Biochemist: The target is a transcriptional coactivator p15 (PC4) C-terminal domain-containing protein from Lachnospiraceae.

Target sequence: MTANNYEIKENILTLPKENDSDIYHKELNLISWYGKPVKFDIRGWSDDHTRMTKGISLTEDEFIHIARVGLEKLGGKA

Starting antibody Fv, numbered sequentially along each chain: VH: DVQLQESGPSLVKPSQTLSLTCSVTGDSVTAGLWSWIRKFPGNRLEYMGYVSLGGYTAYNPSLKSRISITRDTSKNQYYLDLNSVTTEDTATYYCANRSLGYWGQGTLVTVSA VL: DIVLTQSPATLSVTPGNSVSLSCRASQSAYAQHHWYQQKSHESPRLLIKAVSIRASGIPSRFSGSGSGTDFTLSINSVETEDFGMYFCQQDYGPGITFGGGTKLEIK

Predicted complex (target, then binder):
Amino acid sequence: MTANNYEIKENILTLPKENDSDIYHKELNLISWYGKPVKFDIRGWSDDHTRMTKGISLTEDEFIHIARVGLEKLGGKA
Amino acid sequence: DVQLQESGPSLVKPSQTLSLTCSVTGDSVTAGLWSWIRKFPGNRLEYMGYVSLGGYTAYNPSLKSRISITRDTSKNQYYLDLNSVTTEDTATYYCANRSLGYWGQGTLVTVSA
Amino acid sequence: DIVLTQSPATLSVTPGNSVSLSCRASQSAYAQHHWYQQKSHESPRLLIKAVSIRASGIPSRFSGSGSGTDFTLSINSVETEDFGMYFCQQDYGPGITFGGGTKLEIK
Repeated sequence: MTANNYEIKENILTLPKENDSDIYHKELNLISWYGKPVKFDIRGWSDDHTRMTKGISLTEDEFIHIARVGLEKLGGKA
Repeated sequence: DVQLQESGPSLVKPSQTLSLTCSVTGDSVTAGLWSWIRKFPGNRLEYMGYVSLGGYTAYNPSLKSRISITRDTSKNQYYLDLNSVTTEDTATYYCANRSLGYWGQGTLVTVSA
Repeated sequence: DIVLTQSPATLSVTPGNSVSLSCRASQSAYAQHHWYQQKSHESPRLLIKAVSIRASGIPSRFSGSGSGTDFTLSINSVETEDFGMYFCQQDYGPGITFGGGTKLEIK
């Protein structure tokens, strides 16, 4: 098996494509980069997960803080 | 390969606490979000809750304060405690990751006097 | 909670024929919709995640489609090993819920 720089441990959320012709859809995943401890990761992925966009990895605490503030500022609910 | 195995009693008396253990092998319990699910007689599945990477928990509101999910990272295990059981808690209990891609084999727990 | 209603409750099929299983959601589950198979005396197995993405090791005869509130699992050329229970599941809403199941049985 070719060594990968990442391993998707779990898919938490899959957002629909904005346009049917888009190659990528956004996902929230648990990912391990280079065998390091898992983080929450937000980026675009092709349907077969062979291609990805740039994205960002967050610790659990960072993700929770962003989510809490985002919901509070926008008056939203889960 | 991640593997999950439930263990615990097969018979619990009403009003007691149902306590189950899930043993995780092939990955660290700190590398995932871990769930409990149960299947009632008649094939109805119910998601019970999960524990997160840092120990945050989220529970099905129907179980309210009866449920507790905890973990022990040194043993690579996580646990279900369901308080004050009745015969309606008779079910097959499964451990699984949060995304439900990996499941244990399940353990039947009967609540009976 | 998002209620998932599966139909039919039982589907009888001769091996080699194709079938479709339906799951309707009471409100949009977006793409947070998944399919599971459970054979007798086994635990559930993830078949399809995020509406249409086959899980690892799942044969290409299984496919998923749909959007929003209407979701379909298709099995092309049913094999004898495919008989059992099929459940849909959503995890978009705050409460994770399952459908009531469709039993696929030999005709």

Structural biologist: The structures and binding changes are all computed from predicted interfaces, rather than measured.

Biochemist: What does heavy G32M, in CDR-H1, do?

Structural biologist: Predicted affinity is higher, so this mutant becomes the parent. Glycine only grazes target E10 and L30, and methionine adds a glancing contact with K9. It may fill spare room, but such faint contacts explain little.

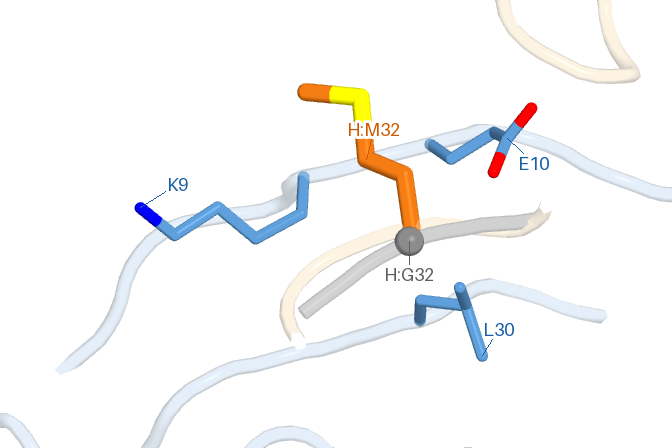
Heavy G32M near target K9, E10 and L30, with the old side chain gray, the new one orange and target residues blue. Dashes in these pictures mark polar contacts in a single prediction; the text counts only contacts that most of the models share.

Biochemist: And heavy G55L, in CDR-H2?

Structural biologist: It raises predicted affinity and is carried forward. Glycine brushes target E60, whereas leucine has no lasting contact with the target. Light A31 gains contact with target P16, so the benefit may be indirect.

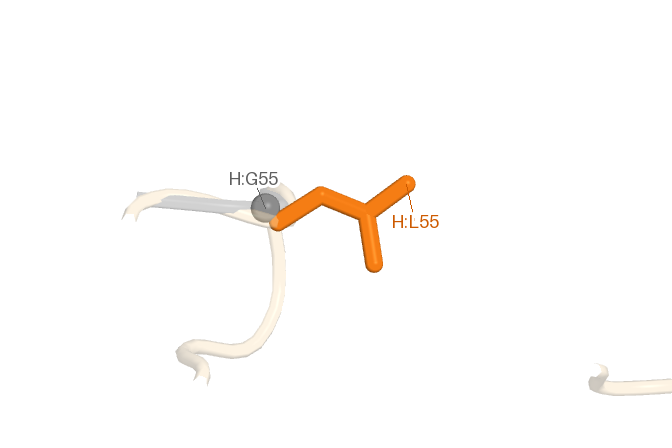
Heavy G55L, with no target residue close enough to be drawn.

Biochemist: What about heavy N97R in CDR-H3 with light A50G in CDR-L2?

Structural biologist: Predicted affinity is much lower, and the parent stays. Heavy 97 trades its hydrogen bond and packing with target E10 for a salt bridge, while light 50 loses target T14. The salt bridge from heavy D27 to target K9 and the backbone hydrogen bond from heavy L33 to E10 also disappear. This mutant cannot separate the two mutations.

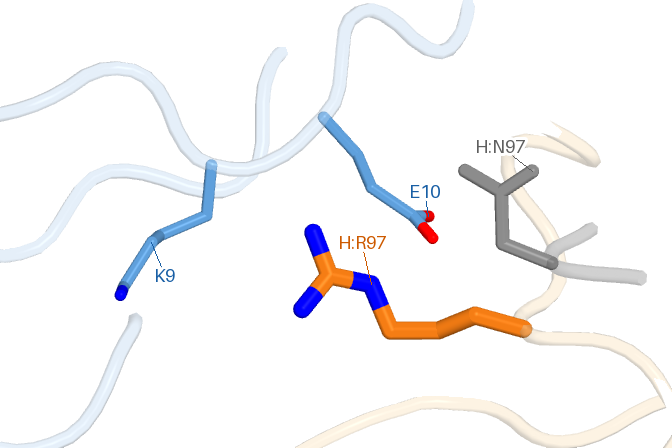
Heavy N97R beside target K9 and E10.

Biochemist: How does heavy S99K, also in CDR-H3, fare?

Structural biologist: It is rejected, with far lower predicted affinity. Lysine keeps the backbone hydrogen bond to target E10 and reaches N11 and the I12 backbone, but serine's side-chain hydrogen bond to E10 is gone. That short, well-placed hydroxyl seems more valuable than a positive charge.

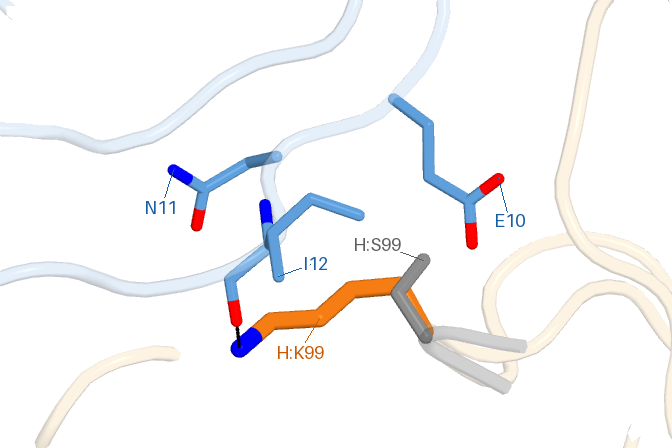
Heavy S99K with target E10, N11 and I12.

Biochemist: Take heavy L53Y, in CDR-H2.

Structural biologist: Predicted affinity drops sharply, so leucine stays. It nestles against a hydrophobic patch of target L30, V38 and F40, while its backbone hydrogen-bonds to target E60. Tyrosine still touches all these residues but loses that bond, perhaps because its ring displaces the loop.

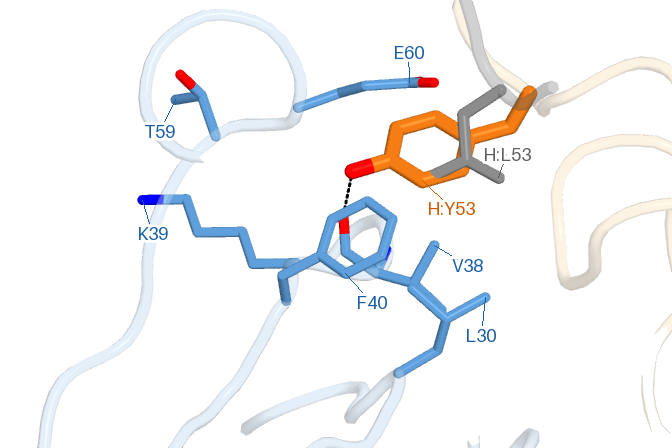
Heavy L53Y among target L30, V38, F40 and E60.

Biochemist: What happens with heavy A31N, in CDR-H1?

Structural biologist: Higher predicted affinity makes this the new parent. Alanine only skims target K9, L30 and V38, while asparagine rests against K9 and V38. The extra reach probably closes a gap, and a polar group is reasonable beside lysine.

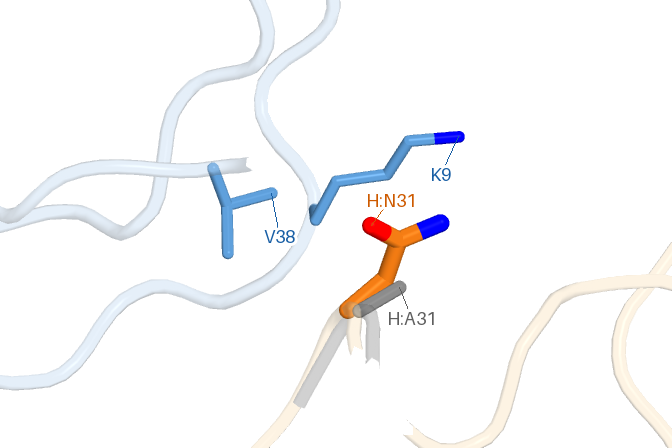
Heavy A31N next to target K9 and V38.

Biochemist: And its neighbors, heavy M32F and L33F together?

Structural biologist: The pair lowers predicted affinity and is dropped. Heavy F32 adds target K9 to its E10 contact, and heavy F33 adds target F40 to L30. However, heavy N31 loses K9, and heavy L53 loses F40 and its backbone bond to target E60. The rings may crowd out their neighbors, though neither can be blamed individually.

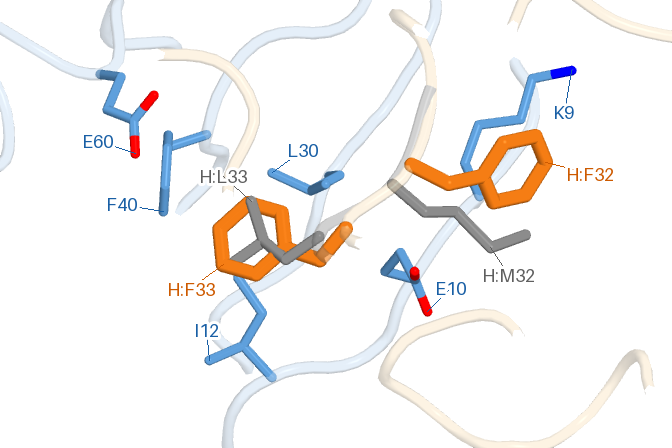
Heavy M32F and L33F with target K9, E10, L30 and F40.

Biochemist: What does heavy N97R do alone?

Structural biologist: Predicted affinity is far lower, so asparagine remains. Arginine leaves target E10 and hydrogen-bonds to the K9 backbone, while heavy M32 and R98 also lose their E10 contacts. It appears too long for this site, which could also account for the earlier loss alongside light A50G.

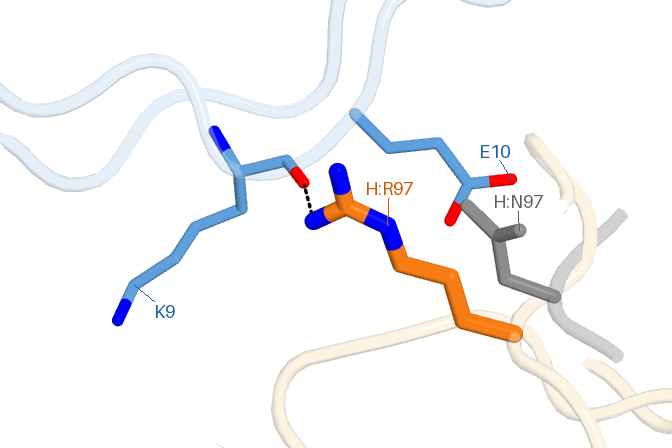
Heavy N97R as a single mutation, near target K9 and E10.

Biochemist: Suppose heavy L53Q accompanies heavy N97R.

Structural biologist: This mutant also falls far below the parent in predicted affinity. Arginine again swaps target E10 for the K9 backbone. Glutamine touches target E60 but gives up the backbone bond and the L30, V38 and F40 patch. A polar amide probably suits that greasy surface poorly, but N97R is already costly by itself.

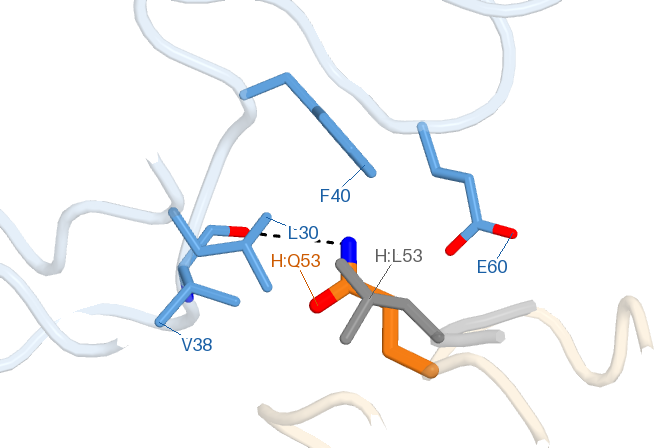
Heavy L53Q with target L30, V38, F40 and E60.

Biochemist: How about heavy N97I with light K49L, a framework mutation?

Structural biologist: Predicted affinity is much lower, and neither is kept. Isoleucine still lies against target E10 but cannot hydrogen-bond through its side chain, and heavy S99 loses its side-chain bond to E10 too. Light 49 goes from a hydrogen bond with target N11 to a faint touch. Removing polar partners from this strand likely hurts, though each mutation's share is unknown.

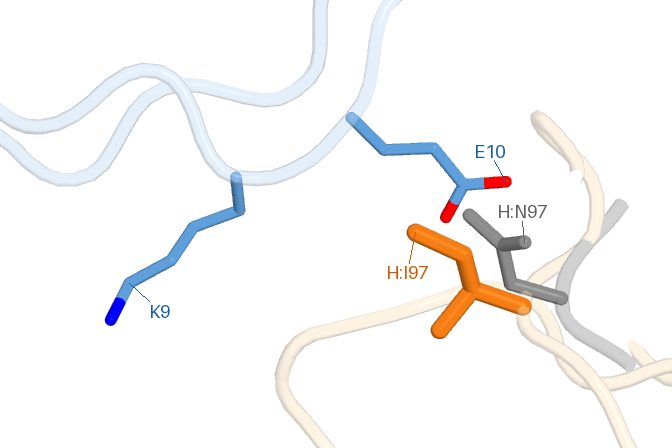
Heavy N97I near target K9 and E10.

Biochemist: What comes of heavy Y56R, in CDR-H2?

Structural biologist: Predicted affinity is about the same, so the parent stands. Tyrosine lies against E60 and I64 on a target helix and hydrogen-bonds to D61. Arginine keeps I64 and forms salt bridges with both acids. The charge pairing may simply offset the lost aromatic packing and hydrogen bond.

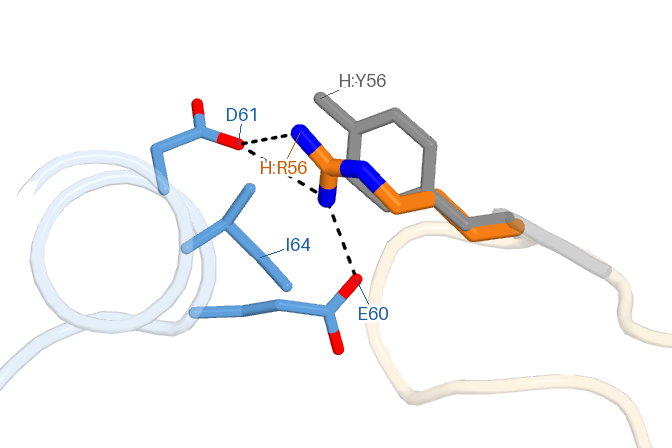
Heavy Y56R facing target E60, D61 and I64.

Biochemist: And heavy L33T?

Structural biologist: A large fall in predicted affinity rules it out. Threonine keeps the backbone bond to target E10 and adds a side-chain one, but loses leucine's contact with target L30. Heavy L53 also slips off target F40. Covering the hydrophobic patch seems to matter more here than another hydrogen bond.

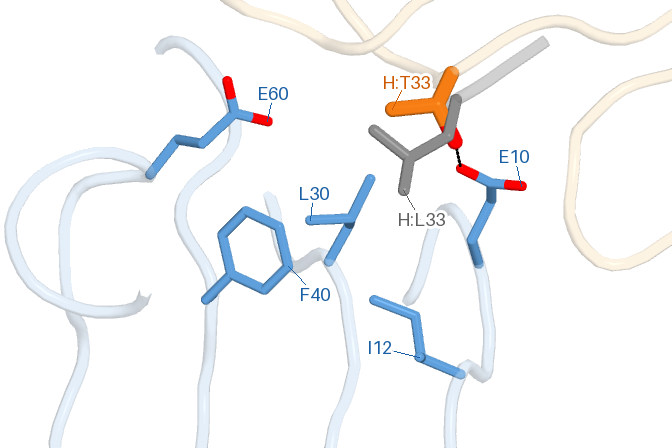
Heavy L33T with target E10, L30 and F40.

Biochemist: What about light Y30D, in CDR-L1?

Structural biologist: It leaves predicted affinity essentially unchanged and is not adopted. Tyrosine leans on P16 in a target loop, while aspartate makes no persistent contact. That ring apparently contributes little.

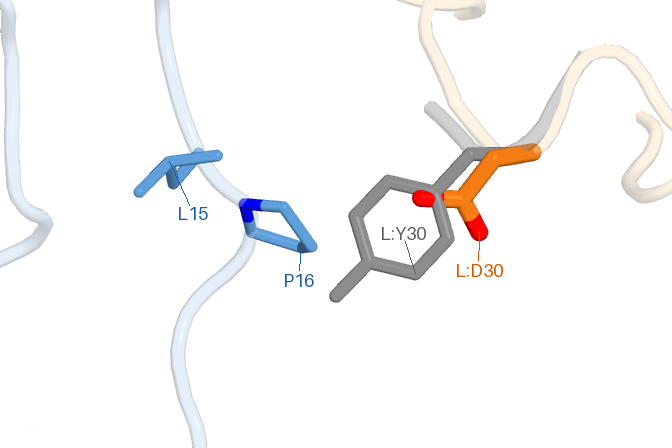
Light Y30D near target L15 and P16.

Biochemist: What if heavy Y56R is paired with light Q32V, in CDR-L1?

Structural biologist: Predicted affinity is higher, and both mutations enter the parent. Arginine again forms salt bridges with target E60 and D61, this time without the I64 contact. Valine, like glutamine, sits against target L13 but is a better hydrophobic match. Since Y56R alone made little difference, the gain probably comes from Q32V or from the combination.

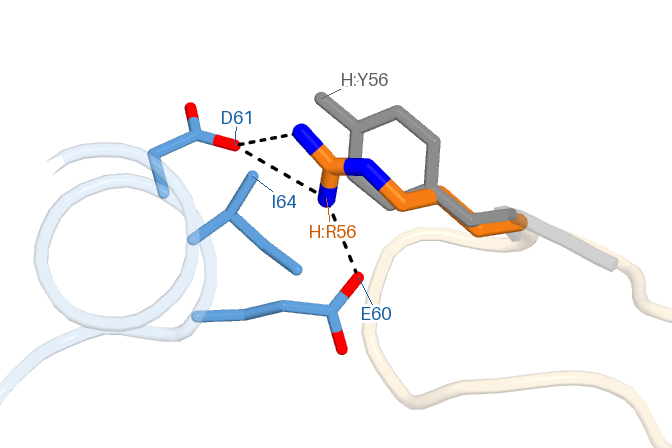
Heavy Y56R in the double mutant, with target E60, D61 and I64.

Biochemist: How does heavy N31L compare?

Structural biologist: Its predicted affinity is lower, so asparagine is retained. Leucine touches the same target residues, K9 and V38, and heavy R56 even picks up target I64. The contacts do not explain the loss, although an amide may be better suited to the lysine's surroundings.

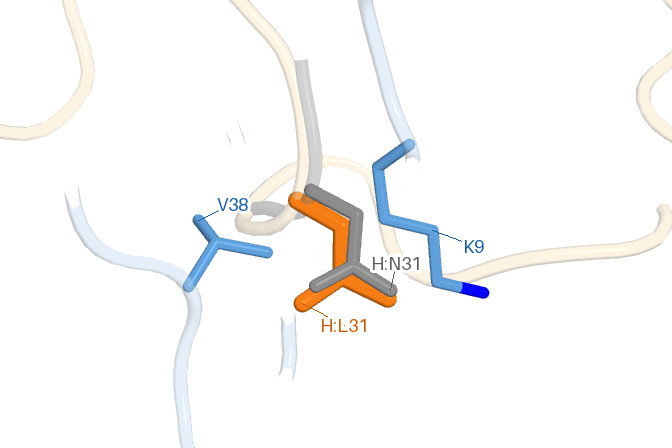
Heavy N31L beside target K9 and V38.

Biochemist: And heavy S99Y?

Structural biologist: Predicted affinity is lower, and serine stays. Tyrosine presses against target E10 and I12 but loses serine's backbone and side-chain hydrogen bonds to E10. Heavy R98 loses its backbone bond to E10 too, and heavy L33 loses target L30. As with lysine, a larger residue seems to disturb the bonding around this glutamate.

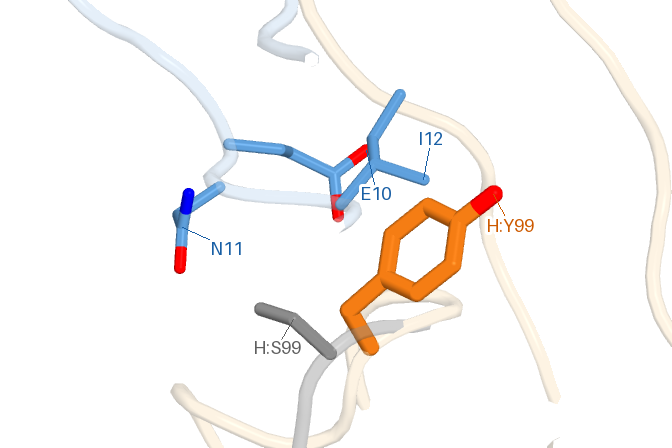
Heavy S99Y with target E10, N11 and I12.

Biochemist: Which design comes out best overall?

Structural biologist: The one with heavy A31N, G32M, G55L and Y56R plus light Q32V. Its predicted affinity is much higher than the starting antibody's, and its interface is modelled with confidence.

Its sequence is: VH: DVQLQESGPSLVKPSQTLSLTCSVTGDSVTNMLWSWIRKFPGNRLEYMGYVSLGLRTAYNPSLKSRISITRDTSKNQYYLDLNSVTTEDTATYYCANRSLGYWGQGTLVTVSA VL: DIVLTQSPATLSVTPGNSVSLSCRASQSAYAVHHWYQQKSHESPRLLIKAVSIRASGIPSRFSGSGSGTDFTLSINSVETEDFGMYFCQQDYGPGITFGGGTKLEIK

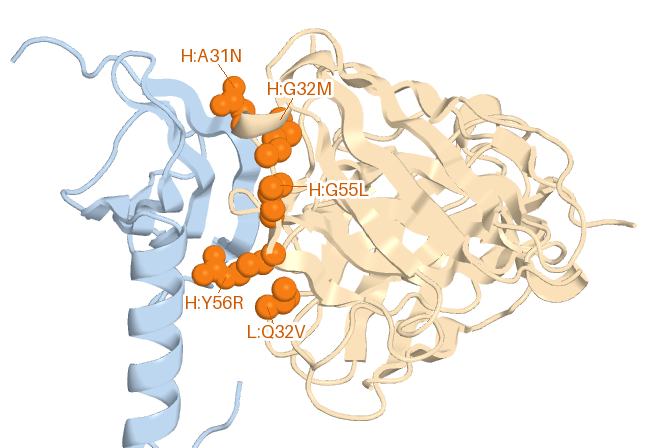
The whole final complex, with the target pale blue, the antibody pale orange and side chains that differ from the start as orange spheres.

Biochemist: So what does this target want from a binder?

Structural biologist: The predictions favor compact polar side chains at heavy N97 and S99, which hydrogen-bond to target E10 alongside the backbones of heavy L33, R98 and S99. They favor leucines at heavy 33 and 53 over the target's L30, V38 and F40 patch, with the CDR-H2 backbone still bonded to target E60.

Around target K9, the best design keeps the heavy D27 salt bridge and adds asparagine at heavy 31 and methionine at heavy 32. Leucine is favored over glycine at heavy 55 for unclear reasons, and a small hydrophobic residue at light 32 probably suits target L13. Heavy 56 accepts tyrosine or arginine, and light 30 tolerates losing its ring.

The predictions argue against long or bulky residues at heavy 97 and 99, even positive ones facing the glutamate, and against aromatic or polar replacements for the leucines at heavy 33 and 53. Here, new contacts tend not to repay the loss of existing hydrogen bonds or hydrophobic cover.